# Tuning a minibinder against a Rheinheimera NTF2-family protein

The target was a nuclear transport factor 2 family protein from Rheinheimera.

Target sequence: MISLNPTIASYWHAFNRHDTEALLSCFDPEAVLLYQNQIWVGCADIQRWQHQHQQQLQLVGAAEQAGQTLVQAKAGQQVWCYMFALQDGKISRLIVEPGVAA

Starting binder: SNYSPFSVRRILRMFKRRINYLIKHGKYSPENEEFLQWFLELLEANEEEEEEEEEEEEEEEEQ

Co-folded model of the target and the binder:
Amino acid sequence: MISLNPTIASYWHAFNRHDTEALLSCFDPEAVLLYQNQIWVGCADIQRWQHQHQQQLQLVGAAEQAGQTLVQAKAGQQVWCYMFALQDGKISRLIVEPGVAA
Amino acid sequence: SNYSPFSVRRILRMFKRRINYLIKHGKYSPENEEFLQWFLELLEANEEEEEEEEEEEEEEEEQ
Repeated sequence: MISLNPTIASYWHAFNRHDTEALLSCFDPEAVLLYQNQIWVGCADIQRWQHQHQQQLQLVGAAEQAGQTLVQAKAGQQVWCYMFALQDGKISRLIVEPGVAA
Repeated sequence: SNYSPFSVRRILRMFKRRINYLIKHGKYSPENEEFLQWFLELLEANEEEEEEEEEEEEEEEEQ
């Protein structure tokens, strides 16, 4: 069983439902998303990012590290690694990187 | 499985490696470079930097 901060849990629920409004409500308005080589800043950018990356991700594991939450998820054979940093209950910084392939 | 499904240390090293690569080889605006530094500082605060530095220094000296 994976226990997550409520904001991060809401992120995953919204992401997997493709609910853009719910997803954006999880982010600070000036949040920064690092997706591989791409930097997405603010809600408009993150909305565009979500529309281009609509996958079903199954959470594999999560851990807390010095106040941030690390999450590993998978879509088919591809593993994705996340680091969520929250500020005032909203995601302020998020890193998304593909993991080592199986 | 051939490797641990979840390793905090490996994940943090992967993020740091990506960000360091982007800072060194990327052509980003000054604003975007500042964002990359924000992520790097966050990762360095959370990493076990002492272990990596100790391993590199001792292996080079003793090996």

All structures were computed, and each swap's effect was inferred from the modelled interface rather than measured.

## The acidic tail and helix 1

The first candidate carried Glu50Val, in the acidic stretch of the binder's helix 2, where the glutamate had no lasting contact with the target. Relative to the starting design, predicted affinity was neither raised nor lowered. Valine did not reach the target either, so the starting design remained the current lead.

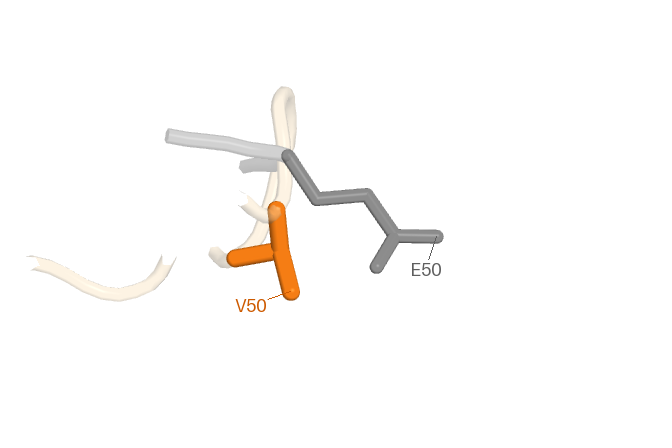
Glu50Val, with the old side chain gray and the new one orange; target residues, blue in these close-ups, are too distant to appear here. Dashes in these pictures mark polar contacts in a single prediction; only those that persist from model to model count as bonds in the text.

The next candidate combined Phe6Tyr, Val8Met and Phe39His. In helix 1, Phe6 had covered the target's Gly61 to Ala63 and Leu70 to Gln72, while Val8 met target Gln65 and Leu70. In helix 2, Phe39 had rested on target Val32, Leu34 and Arg93 to Ile95. The result was a large predicted affinity loss, and the binder could no longer be placed reliably. Putting polar histidine on a largely hydrophobic patch was a plausible cause, though no swap was tested alone.

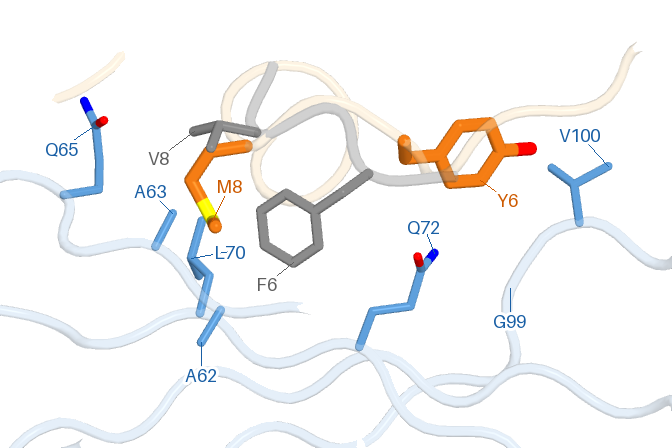
Phe6Tyr and Val8Met laid onto the earlier pose, near target Ala62, Ala63, Gln65, Leu70 and Gln72.

Leu12His changed a helix 1 residue that had leaned against the target's Leu70. The predicted affinity it conferred about equalled that of the current lead. Histidine kept that contact, although binder Leu36 lost touch with target Leu34. Position 12 apparently did not require a purely hydrophobic side chain.

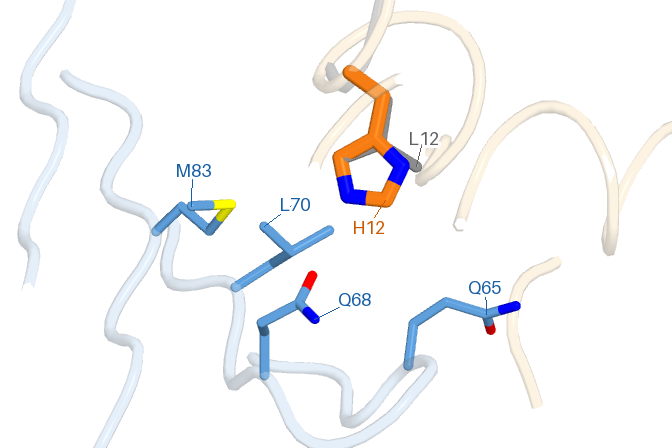
Leu12His beside target Gln65, Gln68, Leu70 and Met83.

Pro5Asn came next, at the start of helix 1, where proline had only grazed the target's Gln72. Predicted affinity neither rose nor fell appreciably. Asparagine grazed the same residue, suggesting that this position had little to offer the interface.

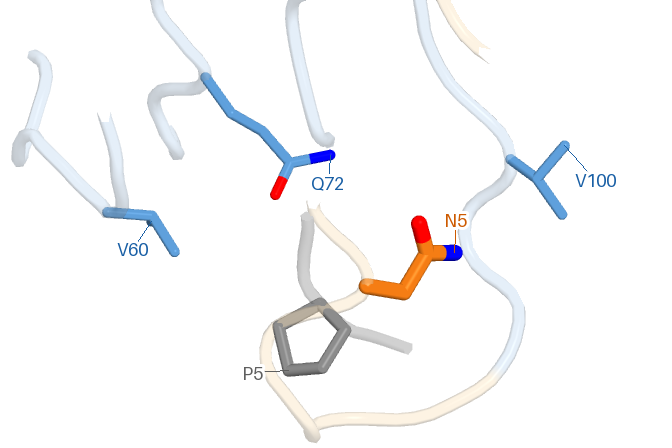
Pro5Asn near target Val60, Gln72 and Val100.

## Where the helices meet the target's strands

One candidate joined Leu22Phe in helix 1 with Asn32Leu and Phe35Arg in helix 2. Leu22 had touched the target's Asn37, Asn32 its Ile39, and Phe35 its Val32 and Val41. This variant gave a large predicted loss, with no trustworthy binding arrangement. A charged arginine may have suited the two valines poorly, but the other swaps could also have been responsible.

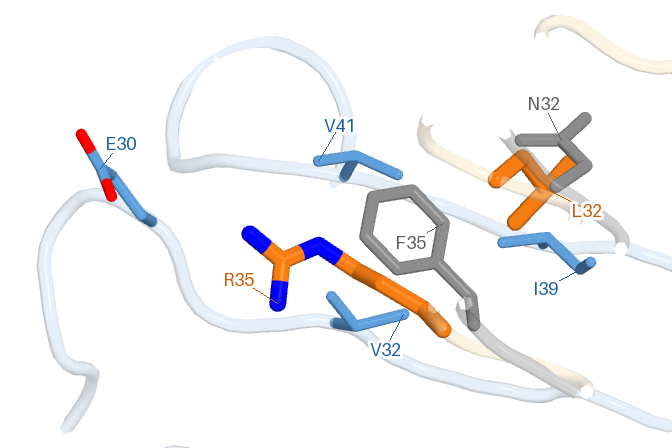
Phe35Arg and Asn32Leu laid onto the earlier pose, near target Glu30, Val32, Ile39 and Val41.

Met14Thr shortened a helix 1 side chain that had spanned the target's Cys81 and Glu97. Its expected affinity roughly matched the current lead's. Threonine retained only Glu97, while binder Glu49 gained contact with target Gln65 and Ala66. Either these changes offset each other or neither mattered much.

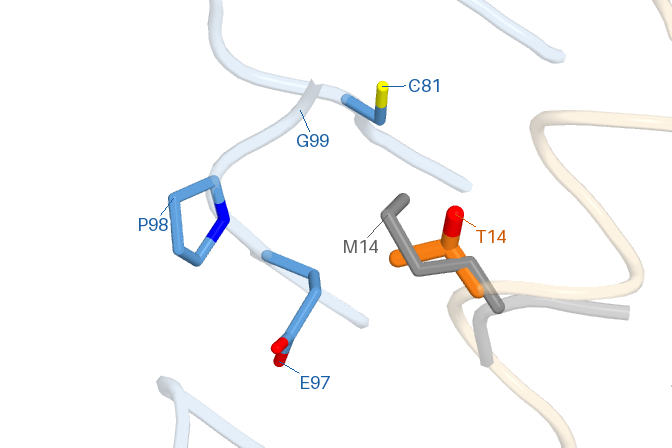
Met14Thr beside target Cys81, Glu97, Pro98 and Gly99.

Pro5Tyr returned to the proline that had brushed the target's Gln72. Predicted affinity was again neither raised nor lowered. The large ring found no stable partner, which, together with the asparagine result, suggested a position tolerant of quite different side chains.

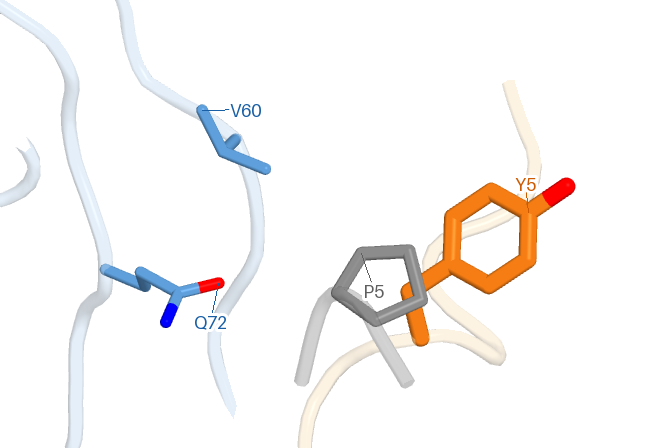
Pro5Tyr near target Val60 and Gln72.

Phe39Leu, Leu42Phe and Asn46Pro altered successive turns of helix 2. Phe39 had covered the target patch around Val32, Leu34 and Ile95, Leu42 had met target Gln68 and Met83, and Asn46 had touched target Gln65 and hydrogen-bonded to Gln68. Together they produced a clear predicted loss.

Leu39 reached only target Ile95, Phe42 kept only Gln68, and Pro46 lost contact. Binder Phe35 and Leu43 also parted from target Val41 and Met83, respectively. The smaller residue at 39 probably left its patch underfilled, and proline, lacking a backbone NH, may have distorted the helix. Their shares could not be separated.

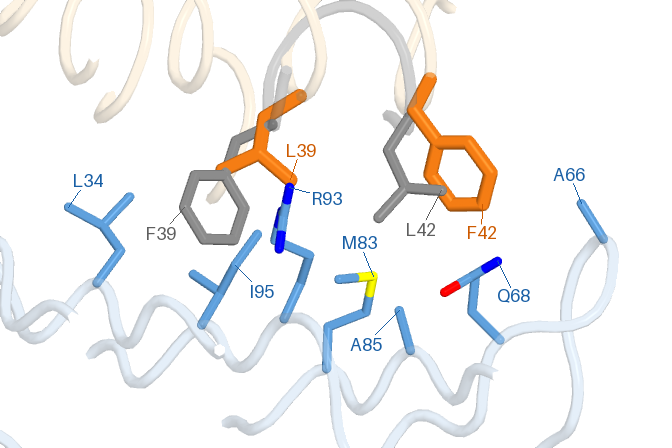
Phe39Leu and Leu42Phe among target Leu34, Gln68, Met83, Arg93 and Ile95.

Another candidate carried Leu12Met, Leu36Asn and Leu42Met. These leucines had touched, in order, the target's Leu70, its Leu34 and Ile39, and its Gln68 and Met83. Predicted affinity trailed the current lead's by a wide margin, and no dependable complex emerged. Leu36Asn was the natural suspect, since it put a polar amide against hydrophobic partners, whereas methionine resembles leucine. It was never isolated, however.

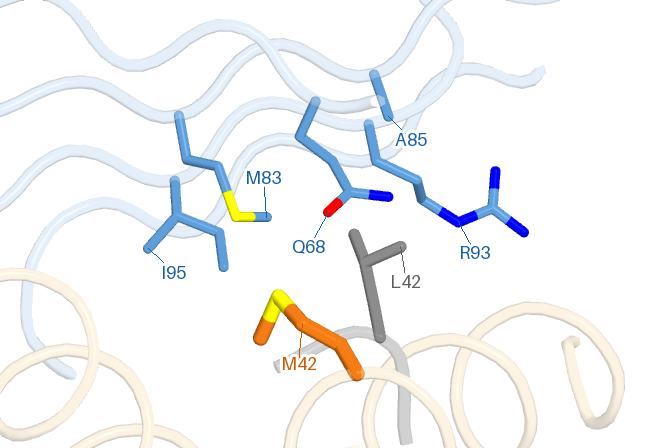
Leu42Met near target Gln68, Met83, Ala85, Arg93 and Ile95.

## The N-terminal loop and the rim

Tyr3Phe removed a hydroxyl from the binder's N-terminal loop, where tyrosine had made no consistent target contact. Predicted affinity stayed about level. Phe3 settled onto target Gly61 to Ala63 and Leu70 to Gln72, and binder Asn2 formed a backbone hydrogen bond with target Ala62. However, binder Phe6 gave up target Gly61, Ala62 and Gln72. One ring had largely replaced another, which probably explained the even result.

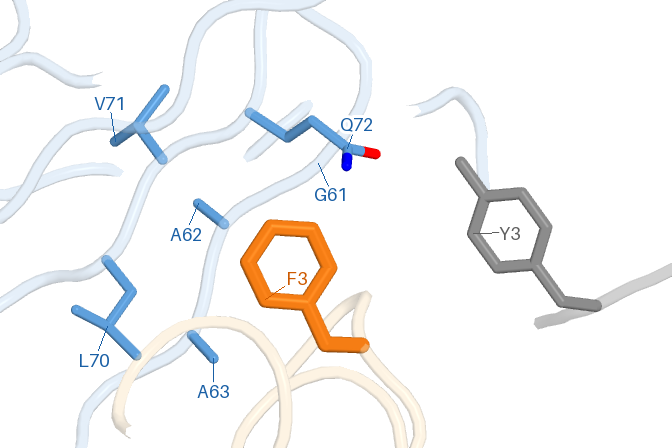
Tyr3Phe, with the old binder laid onto the new pose, by target Gly61 to Ala63 and Leu70 to Gln72.

Phe6His, Tyr28His and Leu43Asp were then tried together. Phe6 had covered that same target patch, Tyr28 in the loop between the helices had touched target Ile39 and hydrogen-bonded to the backbone of Asn37, and Leu43 had met target Met83. The variant came out at about predicted parity.

None of the new side chains held a contact, and the binder shifted, with its Val8, Ile19 and Phe35 each losing contact too. Its Tyr3 now hydrogen-bonded to target Gln72 and the backbone of Gly61, perhaps compensating. Still, the contacts did not fully explain such tolerance.

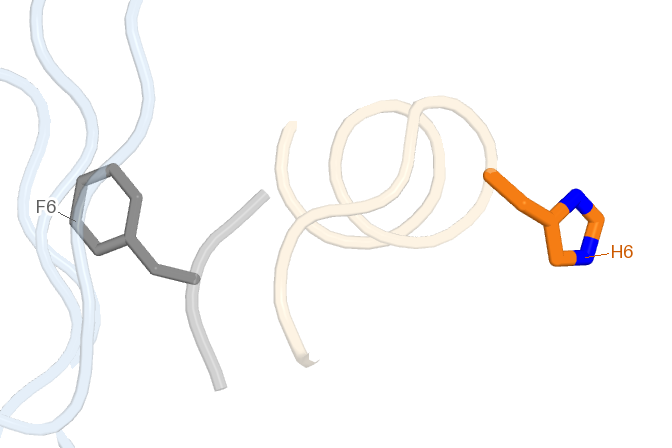
Phe6His, with the old binder laid onto the new pose and no target residue near enough to draw.

## Helix 2 and the flanking contacts

Phe39Trp changed the ring that had rested on the target's Val32, Leu34 and Arg93 to Ile95. Its predicted affinity exceeded the starting design's, and this candidate became the current lead.

Tryptophan kept those partners except Leu94. Binder Leu22 gained target Leu34 as Ile19 lost it, binder Phe35 traded target Val41 for Arg93, and binder Asn46 lost its hydrogen bond to target Gln68. The broader indole probably covered the hydrophobic patch more fully. That reading also fitted the losses in candidates carrying the smaller leucine or histidine here.

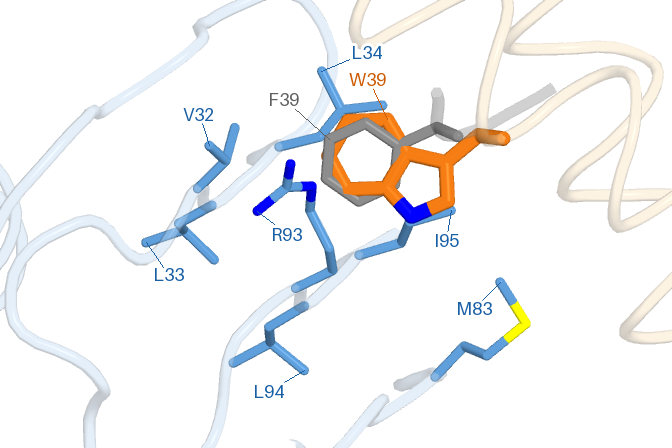
Phe39Trp against target Val32, Leu34, Met83, Arg93 and Ile95.

Glu50Val was next tried on the Trp39 design, in which Glu50 just brushed the target's Gln65. This time predicted affinity was raised, and the swap was carried forward. Valine nestled against Gln65, although binder Tyr28 lost its hydrogen bond to target Asn37 and its hold on Ile39. The same swap had been neutral earlier, so its value seemed to depend on position 50 being within reach of the target.

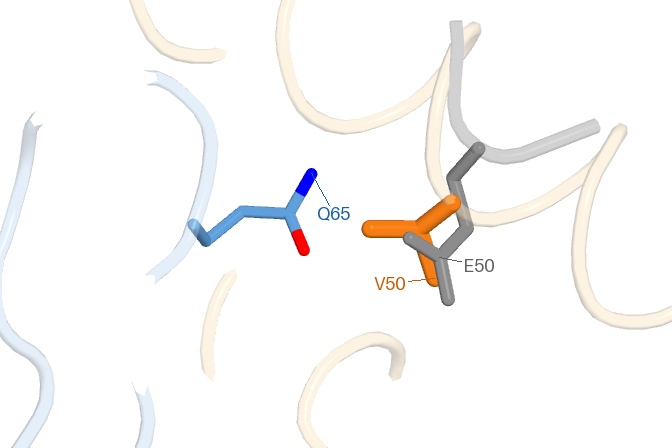
Glu50Val beside target Gln65.

The following candidate added Tyr3Leu, Trp38Glu and Asn46Ala. Tyr3 had lacked a stable partner, while in helix 2 Trp38 had lain against the target's Arg93 and Asn46 against its Gln65. The result was a predicted gain, and all three swaps entered the current lead.

Leu3 took over target Gly61 to Ala63 from binder Phe6, touched target Gln72 and made a backbone hydrogen bond with Ala62. Glu38 formed a salt bridge with target Arg93. Ala46 kept target Gln65, and binder Glu49 gained hydrogen bonds to that residue and the backbone of Ala66. Charge pairing, a better-seated loop and alanine's preference for helices could each have helped, but none could be credited alone.

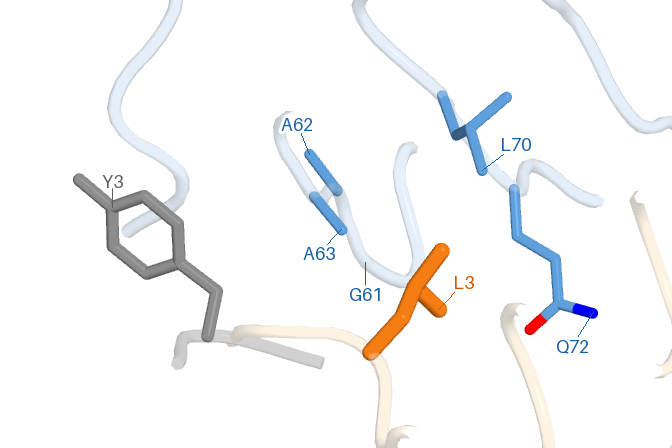
Tyr3Leu, with the old binder laid onto the new pose, by target Gly61, Ala62, Ala63, Leu70 and Gln72.

## Helix 1 and the connecting loop

Ile11Met replaced a helix 1 residue that had touched the target's Cys81. The expected affinity was about equal to the current lead's. Methionine kept Cys81 and also reached target Leu70, but any benefit may have been spent on ordering a more flexible side chain.

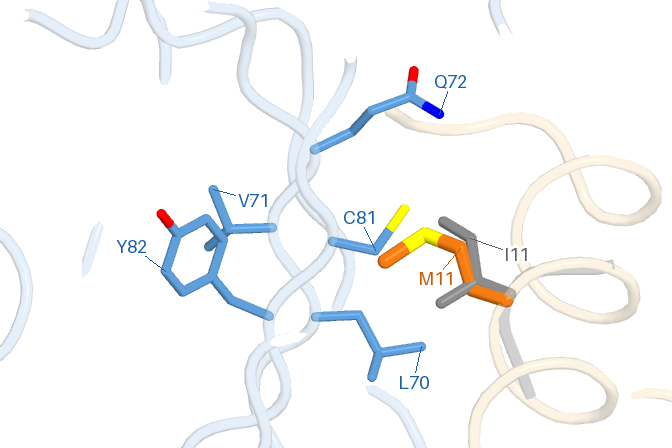
Ile11Met among target Leu70, Val71, Gln72, Cys81 and Tyr82.

Tyr28Arg altered the connecting loop, where tyrosine by now only skimmed the target's Ile39. Predicted affinity was neither raised nor lowered. Arginine found no lasting partner, while binder Leu22 picked up target Leu34. As with histidine earlier, the tyrosine appeared dispensable.

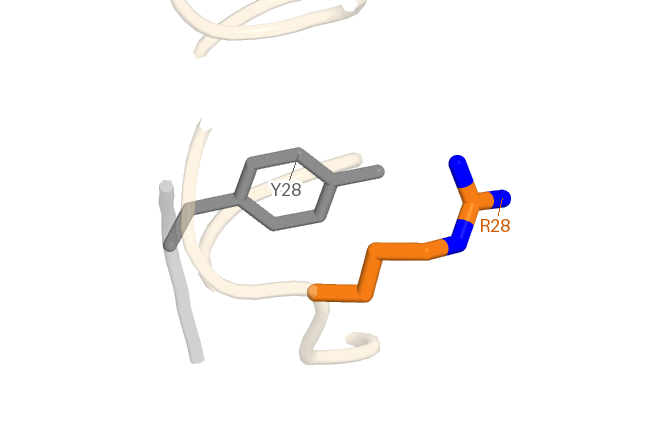
Tyr28Arg, with the old binder laid onto the new pose and no target residue near enough to draw.

## What this target wants from a binder

The best design carried Tyr3Leu, Trp38Glu, Phe39Trp, Asn46Ala and Glu50Val. Its interface was confidently modelled, and its predicted affinity was far above the starting design's.

Final binder: SNLSPFSVRRILRMFKRRINYLIKHGKYSPENEEFLQEWLELLEAAEEEVEEEEEEEEEEEEQ

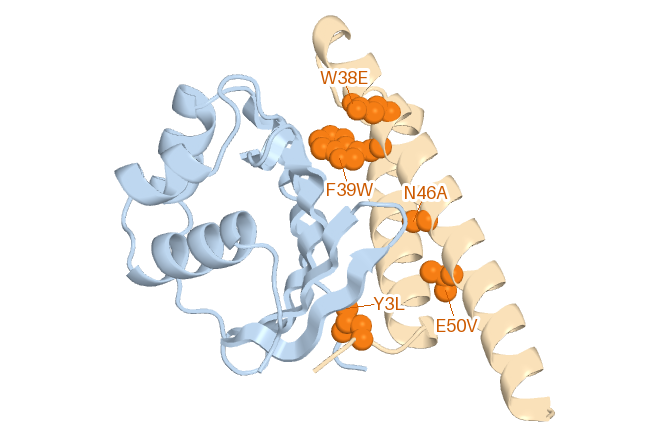
The final complex, with the target pale blue, the binder pale orange and side chains that differ from the start as orange spheres.

The predictions favored a large aromatic at binder position 39, with tryptophan covering the target's Val32, Leu34 and Ile95. They also favored valine at 50 against target Gln65, though only once Trp39 was present. Leucine at 3 on target Gly61 to Ala63, glutamate at 38 opposite target Arg93 and alanine at 46 were favored as a group.

Helix 1 supplied further anchors that were never varied. Phe15 lay across target Cys81 to Met83 and Ile95, and Arg18 formed a salt bridge with target Glu97 and a hydrogen bond with Asn37. Binder positions 5, 11, 12, 14 and 28 tolerated swaps, and even 6 and 43 did in one combination, so a contact alone did not prove a residue necessary.

The predictions disfavored candidates with polar or charged residues at binder positions 35, 36 or 39, and one with leucine at 39 and proline within helix 2. Those warnings all came from combined swaps, but they pointed the same way: keep this face of helix 2 bulky and hydrophobic, and place charges where the target offers an opposite one.